Designing a nanobody against ribosomal protein bS16

The target is the bacterial small ribosomal subunit protein bS16: MPVRIRLMRLGRKKKPFFRVIAADSRSPRDGKFLDILGYYNPLKEPYEFKVDSEKVKLWLQRGAEPTETVRALLKREGLL

The starting nanobody, numbered sequentially along the chain, is: QVQLVESGGGMVQPGGSLRLSCAASGFTFSDIESSWVRRAPGKGPEWVSDIIELVDATYYADSVKGRFTISRDNAKNTLYLQMNSLKPEDTALYYCVKMFFEGGPFKESWGQGTQVTVSS

Folding the sequences together gives this model.
Amino acid sequence: MPVRIRLMRLGRKKKPFFRVIAADSRSPRDGKFLDILGYYNPLKEPYEFKVDSEKVKLWLQRGAEPTETVRALLKREGLL
Amino acid sequence: QVQLVESGGGMVQPGGSLRLSCAASGFTFSDIESSWVRRAPGKGPEWVSDIIELVDATYYADSVKGRFTISRDNAKNTLYLQMNSLKPEDTALYYCVKMFFEGGPFKESWGQGTQVTVSS
């Protein structure tokens, strides 16, 4: 399972903000990515989760595995 | 339609400086996020720096912190990357990437890239 759909943290302690990316599971910490899928802003009420649904479907079809957090968010959006 | 044109690349010696520019047309920068992404020879894309307007924040990869500064000029619709203390490891094709919404779906646009080469 070489590809994950995961959150890339861009925020600091006080202002978390995440990019949703497809990335090789072996390079989680260096900013490398395969594709940009969207973003997640947990500071909004309700939170804001915006993804390119066609890209998400394509990567899932290719066997990419969402992390548990992304899986929950995708289910809430009706994409899983 | 969105068009992004990067400029300011070139060849410099280690320790040198360059300022990259990205001129945008077809939309305003003010309602989405803007990024610099680089692709080193034989490597995949790597985030360098971002301005995230939604949370009024900027971000830098650990490898460039303290050396690079991202900025923008909304009046000129232009994104900048000031690169100081350049290292051979910074050699790459640098892209301007704009992420935005057009009535709902997330979208991205990439420029053509500008080459930065750091060698003695």

Every structure here, and every verdict on whether binding rises, falls or holds, is computed rather than measured.

Judged against the starting sequence, the mutant with Ser30 to Asp, Phe106 to Leu and Glu108 to Ser shows improved predicted binding. In CDR3, Glu108 pairs with target Lys55 but lies near target Asp35, a like charge. Serine plausibly relieves that repulsion while hydrogen bonding to target Ile36, Asp52 and Lys55. Leu106 keeps target Tyr39 and trades Ile36 through Gly38 for Lys50 and Val51, while Asp30 in CDR1 makes no lasting contact. This mutant becomes the parent sequence.

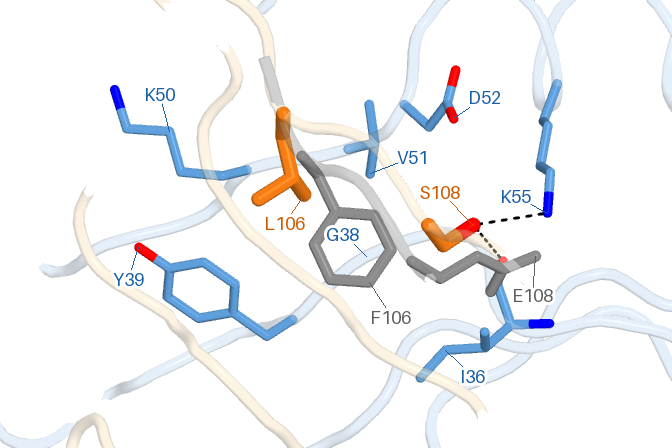
Phe106 to Leu and Glu108 to Ser, with old side chains gray, new ones orange, and target residues including Ile36, Tyr39 and Lys55 blue. Each close-up shows one of several predicted models, with close polar atoms joined by dashes; a bond that most other predictions lack is treated as absent in the text.

Introduced into the parent sequence, Gly104 to Lys and Pro105 to Lys produce no net change in predicted binding. Neither CDR3 position engages the target steadily before or after, so the new charges seem to find no partner. The parent sequence stays as it is.

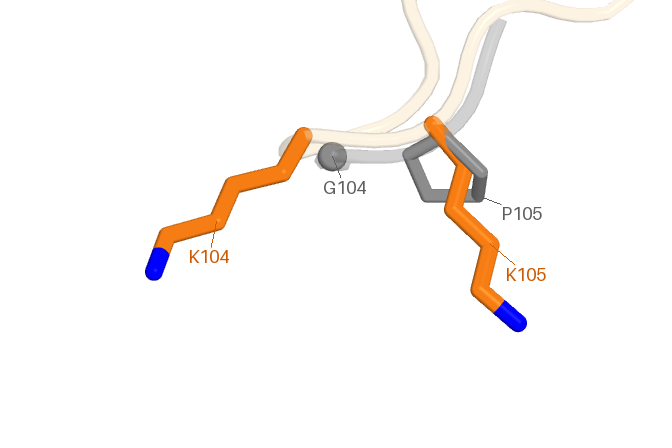
Gly104 to Lys and Pro105 to Lys, with no target residue near enough to draw.

If Glu33 to Arg, Leu54 to Lys, Leu106 to Tyr and Lys107 to Ser are introduced, binding is predicted to weaken sharply. The mutant cannot be placed reliably, so only the old contacts offer clues. Glu33 in CDR1 forms a salt bridge with target Arg19, which an arginine would probably repel. Lys107's pairing with target Glu54 is also given up, as is a CDR2 leucine lying against target Phe17 and Tyr39. Nothing is kept.

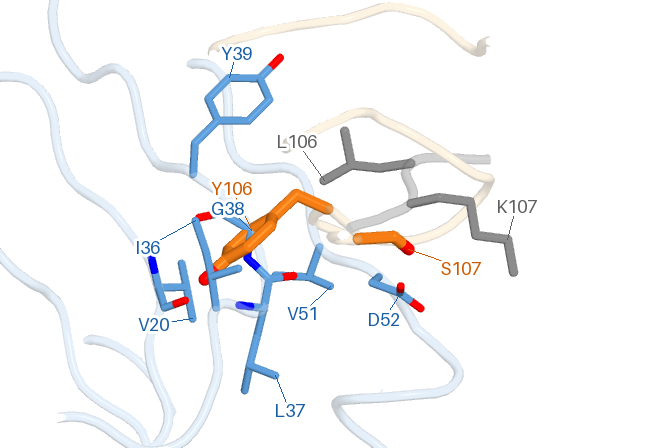
Leu106 to Tyr and Lys107 to Ser, laid onto the earlier pose beside target Ile36, Tyr39 and Asp52.

Basically, Phe101 to Trp with Pro105 to Lys pushes predicted binding upward. Phe101 in CDR3 rests only on target Lys50, whereas the broader tryptophan covers target Gly38, Lys50, Val51 and Asp52. Lys105 brushes the target's acidic Asp52 and Glu54. The pose shifts, and binder Glu33 gains a hydrogen bond to target Tyr39. The larger ring is a plausible cause of the gain, though it is not tested alone. Both replacements enter the parent sequence.

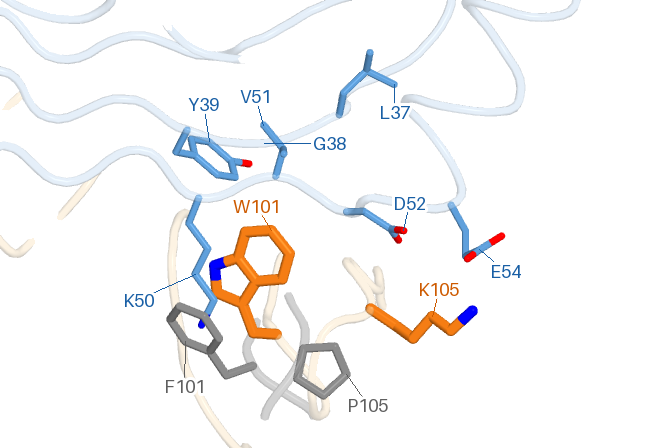
Phe101 to Trp and Pro105 to Lys, with target Gly38, Lys50, Val51, Asp52 and Glu54.

One would expect the mutant with Gly104 to Thr and Leu106 to His to bind far more weakly than the parent sequence. No dependable pose emerges. In the parent, Leu106 now nestles against target Ile36, Leu37 and Tyr39, a greasy patch that may suit polar histidine poorly. Threonine could also constrain the loop near target Val51 and Asp52. Both are dropped.

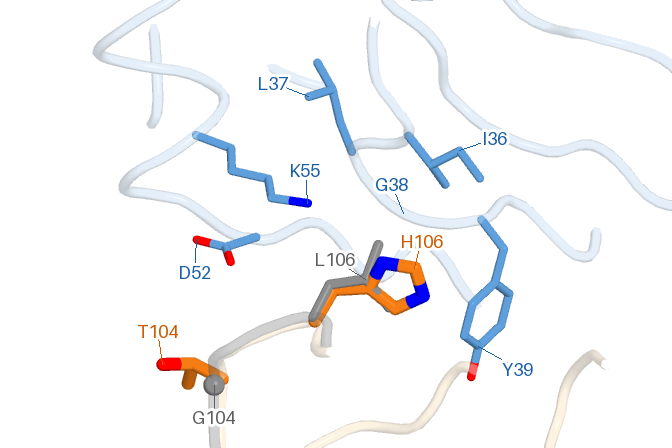
Leu106 to His and Gly104 to Thr, with target Ile36, Leu37, Tyr39 and Asp52.

Thr58 to Leu, Gly104 to Asn and Leu106 to Tyr together make what is predicted to be a worse binder. Position 58 in CDR2 stays off the target, and Asn104 only grazes target Asp52. Tyr106 keeps leucine's partners and adds target Gly38 and Lys55. Elsewhere, however, binder Glu33 loses target Tyr39 and binder Trp101 loses target Gly38, so the local gains may come at the expense of the wider fit. The parent sequence stands.

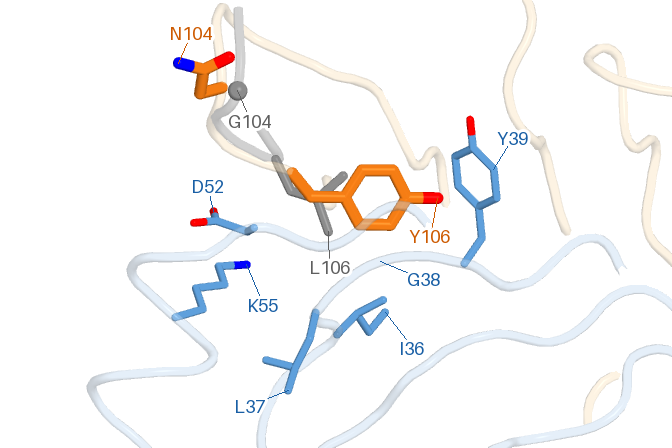
Leu106 to Tyr and Gly104 to Asn, with target Gly38, Tyr39, Asp52 and Lys55.

Judged against the parent sequence, Val55 to Ile, Trp101 to Phe and Leu106 to Phe confer greatly diminished predicted binding. Ile55 in CDR2 meets target Phe17 just as valine does. In a shifted pose, Phe106 spreads onto the target surface that Trp101 had covered and leaves target Ile36, while Phe101 has no stable partner. The two phenylalanines apparently cover this area less well than tryptophan and leucine. The mutant is set aside.

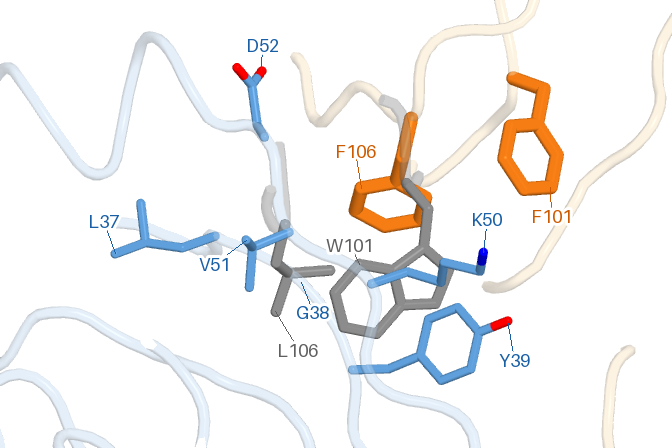
Leu106 to Phe and Trp101 to Phe near target Tyr39, Lys50 and Asp52, with the old binder laid onto the new pose.

Introduced into the parent sequence, Ser35 to Trp, Ile52 to Val and Leu106 to Asp produce a large loss in predicted binding. With no trustworthy pose, the reasons are tentative. Tryptophan may crowd the spot where the small Ser35 of CDR1 skims target Arg19, and valine trims a CDR2 side chain resting on target Leu10 and Phe17. Aspartate would put a charge on Leu106's hydrophobic patch. None is retained.

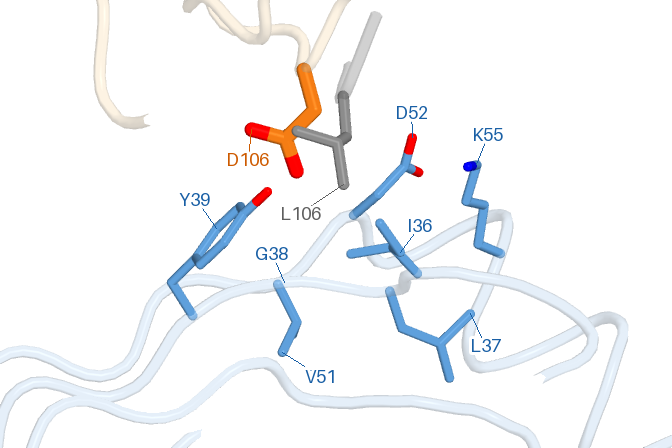
Leu106 to Asp, laid onto the earlier pose beside target Ile36, Leu37 and Tyr39.

If Phe29 to Ser and Ala57 to Ser are introduced, binding is expected to improve. Position 29 in CDR1 has no steady contact in either form. In CDR2, Ser57 lightly touches the target loop of Leu10, Gly11 and Arg12, which alanine does not hold in the parent. So faint a contact hardly explains the gain. Both serines join the parent sequence.

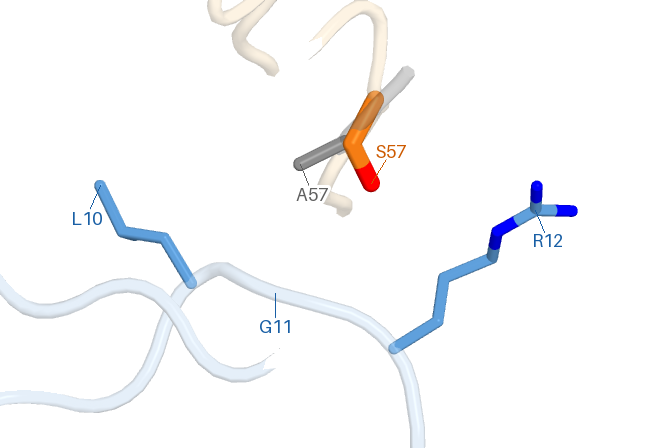
Ala57 to Ser, with target Leu10, Gly11 and Arg12.

Taken together, Val55 to Glu, Ser57 to Thr, Tyr59 to Phe and Leu106 to Asp push predicted binding steeply downward. The mutant has no convincing placement. The replacements at 57 and 59 are conservative, so suspicion falls on the acids: Glu55 would face target Phe17, and Asp106 target Ile36 and Leu37. Stripping water from a charge to lay it on such surfaces is costly. The parent sequence is unchanged.

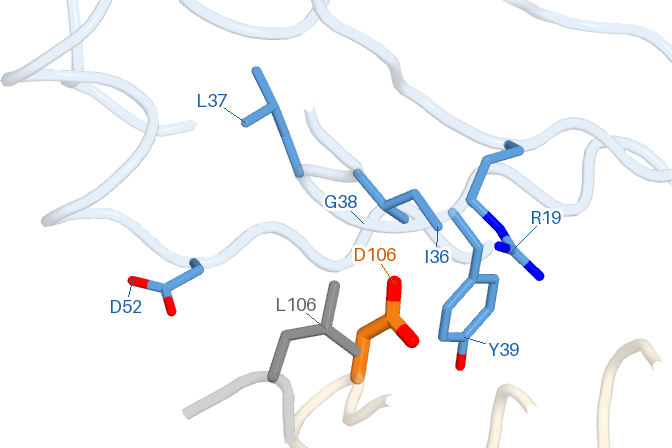
Leu106 to Asp, with target Ile36, Leu37, Tyr39 and Asp52.

One would expect the mutant with Ile52 to Trp, Trp101 to Tyr and Gly104 to Lys to bind much more weakly. Binder Trp52 keeps target Leu10 and Phe17 and reaches Tyr39, but the pose moves and binder Glu33 loses that tyrosine. Tyr101 merely skims target Tyr39 and Lys50, and Lys104 holds nothing. Losing the broad footprint of Trp101 probably matters, and extra bulk in CDR2 may too. All three are discarded.

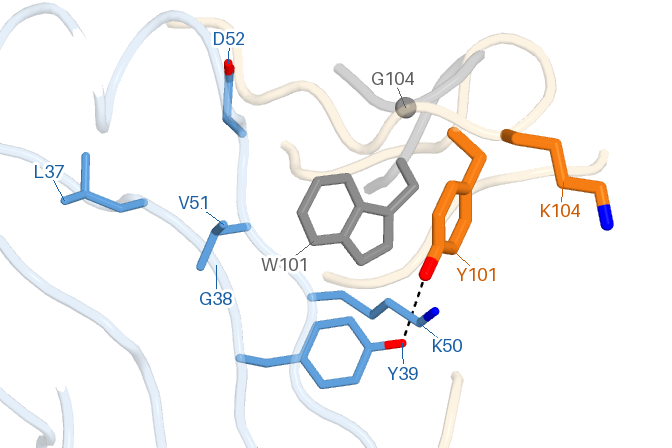
Trp101 to Tyr and Gly104 to Lys, with target Tyr39, Lys50, Val51 and Asp52.

Ile52 to Thr, Trp101 to Gln and Lys105 to Gln yield what is modelled as a far worse binder. Each gives something up as the pose shifts. Binder Thr52 retains target Phe17 but loses Leu10, and Gln101 only brushes target Tyr39 and Lys50. Neutral Gln105 cannot keep the salt bridge that Lys105 now makes with target Glu54. None goes forward.

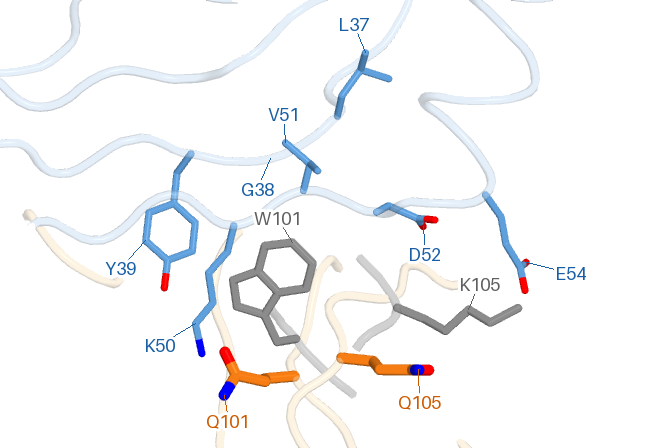
Trp101 to Gln and Lys105 to Gln, with target Tyr39, Lys50 and Glu54.

Judged against the parent sequence, Asp50 to Ser and Tyr59 to Met confer much poorer predicted binding. Asp50 in CDR2 forms a salt bridge with target Arg19, which serine scarcely reaches. Met59 keeps tyrosine's contact with target Leu10 but not Met8, and the binder's framework Trp47 loses target Phe33 and Ile36. Leaving the arginine's charge less well balanced is a likely part of the cost. The parent sequence remains.

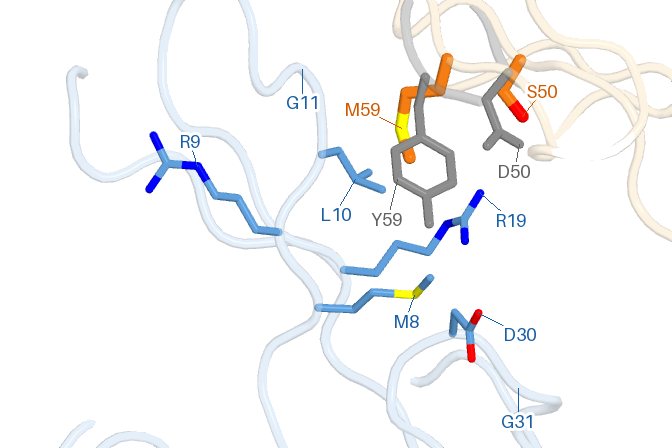
Tyr59 to Met and Asp50 to Ser, with target Met8, Leu10 and Arg19.

Introduced into the parent sequence, Ser57 to Ala, Trp101 to Phe and Lys105 to Pro produce a large predicted loss in binding. All three restore starting residues. Ala57 sits against target Gly11, but Phe101 covers only target Lys50 and Val51, giving up Gly38 and Asp52, and Pro105 forfeits the salt bridge to target Glu54. This supports the value of Trp101 and Lys105 without separating them. The reversions are dropped.

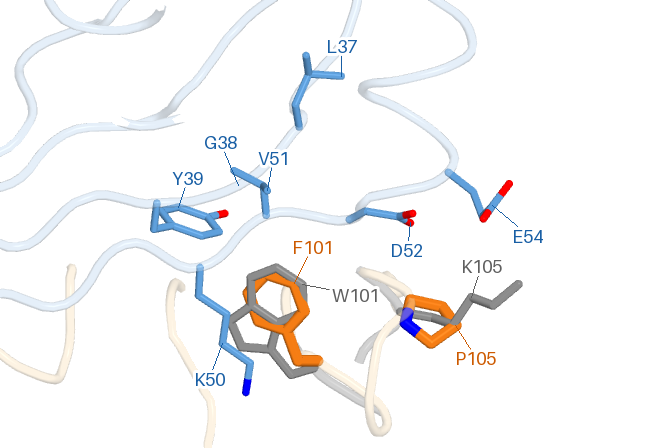
Trp101 to Phe and Lys105 to Pro, with target Gly38, Lys50, Asp52 and Glu54.

If Ser35 to Trp, Ser57 to Tyr and Trp101 to Glu are introduced, computed binding weakens greatly. The pose is too uncertain to read new contacts from. Two small serines near the target become bulky rings that may not fit, and glutamate replaces a wide aromatic face with a charge that target Asp52 could repel. The mutant is not kept.

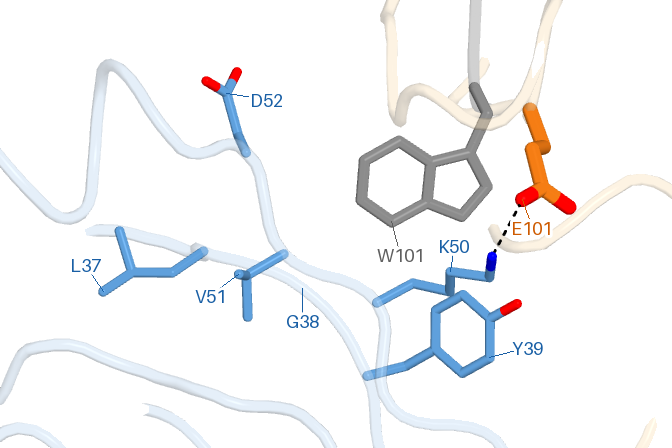
Trp101 to Glu, with target Gly38, Lys50, Val51 and Asp52.

In short, Leu54 to Phe with Leu106 to Trp pushes predicted binding far downward. No reliable complex results, although both replacements are hydrophobic. Binder Leu54 lies on target Phe17, and Leu106 on target Ile36, Leu37 and Tyr39, so the larger rings may overfill one site or both. The parent sequence carries on.

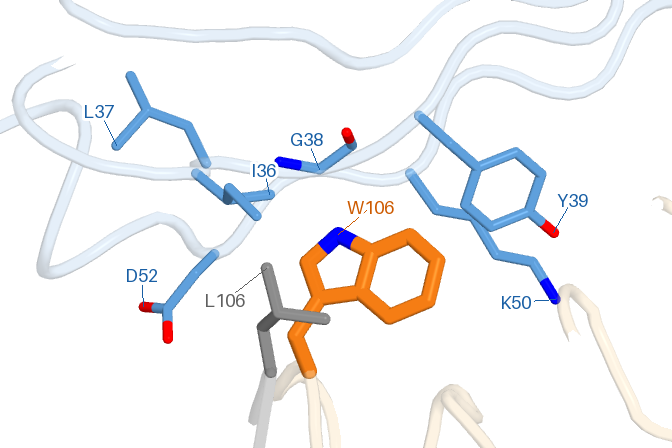
Leu106 to Trp, with target Ile36, Leu37 and Tyr39.

One would expect the mutant with Ser34 to Met, Leu54 to Ser, Met99 to Val and Gly104 to Lys to bind more tightly than the parent sequence. In CDR3, compact Val99 settles on target Tyr39, which methionine only grazes. Binder Ser54 loosens the contact with target Phe17, Lys104 skims target Val51 and Asp52 as glycine does, and Met34 in CDR1 stays off the target. Valine offers the most visible explanation, but the credit cannot be assigned. All four enter the parent sequence.

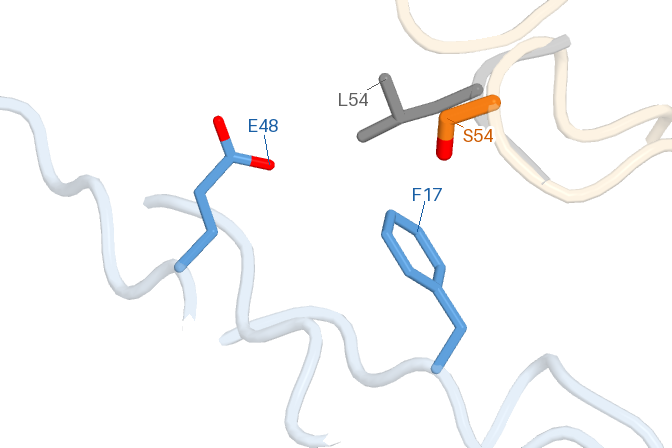
Leu54 to Ser, with target Phe17 and Glu48.

Ser54 to Arg, Val55 to Thr and Ser57 to Leu give what is expected to be a worse binder. Binder Arg54 and Thr55 both lose target Phe17, while Leu57 makes only glancing contact with target Gly11, Arg12 and Lys15. A new salt bridge from binder Asp30 to target Lys50 apparently fails to make up for the lost hydrophobic contact. These replacements are left out.

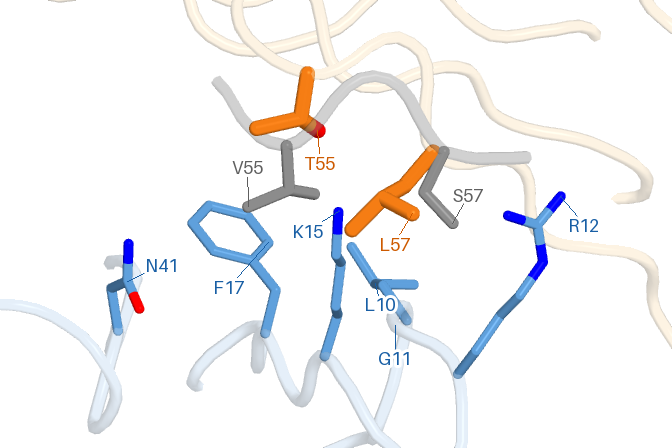
Ser57 to Leu and Val55 to Thr, with target Gly11, Arg12, Lys15 and Phe17.

The best design overall is the parent sequence that took in Met34, Ser54, Val99 and Lys104, on top of Ser29, Asp30, Ser57, Trp101, Lys105, Leu106 and Ser108. It has a confidently modelled interface and is predicted to bind far better than the start.

Its sequence is: QVQLVESGGGMVQPGGSLRLSCAASGFTSDDIEMSWVRRAPGKGPEWVSDIIESVDSTYYADSVKGRFTISRDNAKNTLYLQMNSLKPEDTALYYCVKVFWEGKKLKSSWGQGTQVTVSS

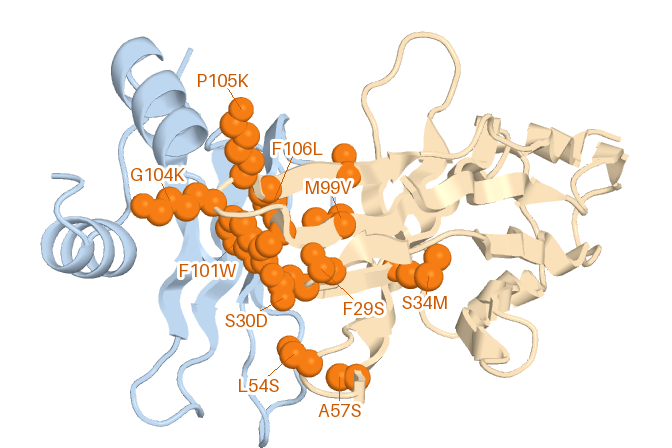
The whole final complex, with the target pale blue, the binder pale orange, and side chains that differ from the start as orange spheres.

Against bS16, the predictions favor a CDR3 with well-matched hydrophobic shapes: a broad Trp101 over target Gly38 and Lys50 through Asp52, a moderate Leu106 on target Ile36, Leu37 and Tyr39, and a compact Val99 beside that tyrosine. Nearby, the favored designs carry a lysine at 105, within reach of target Glu54, and a small neutral hydrogen bonder at 108.

They also favor acids at binder positions 33 and 50 to meet target Arg19. Binder Ile52, Val55 and Tyr59 supply hydrophobic cover for target Met8, Leu10 and Phe17, while framework Trp47, never varied, rests on target Phe33 and Ile36.

The predictions disfavor removing those acids, placing charges on the hydrophobic patches, shrinking Trp101, or putting rings at binder positions 35 and 106. Every mutant combines replacements, so these preferences are inferences, best supported at 101 and 106, where every departure from tryptophan or leucine comes with weaker predicted binding.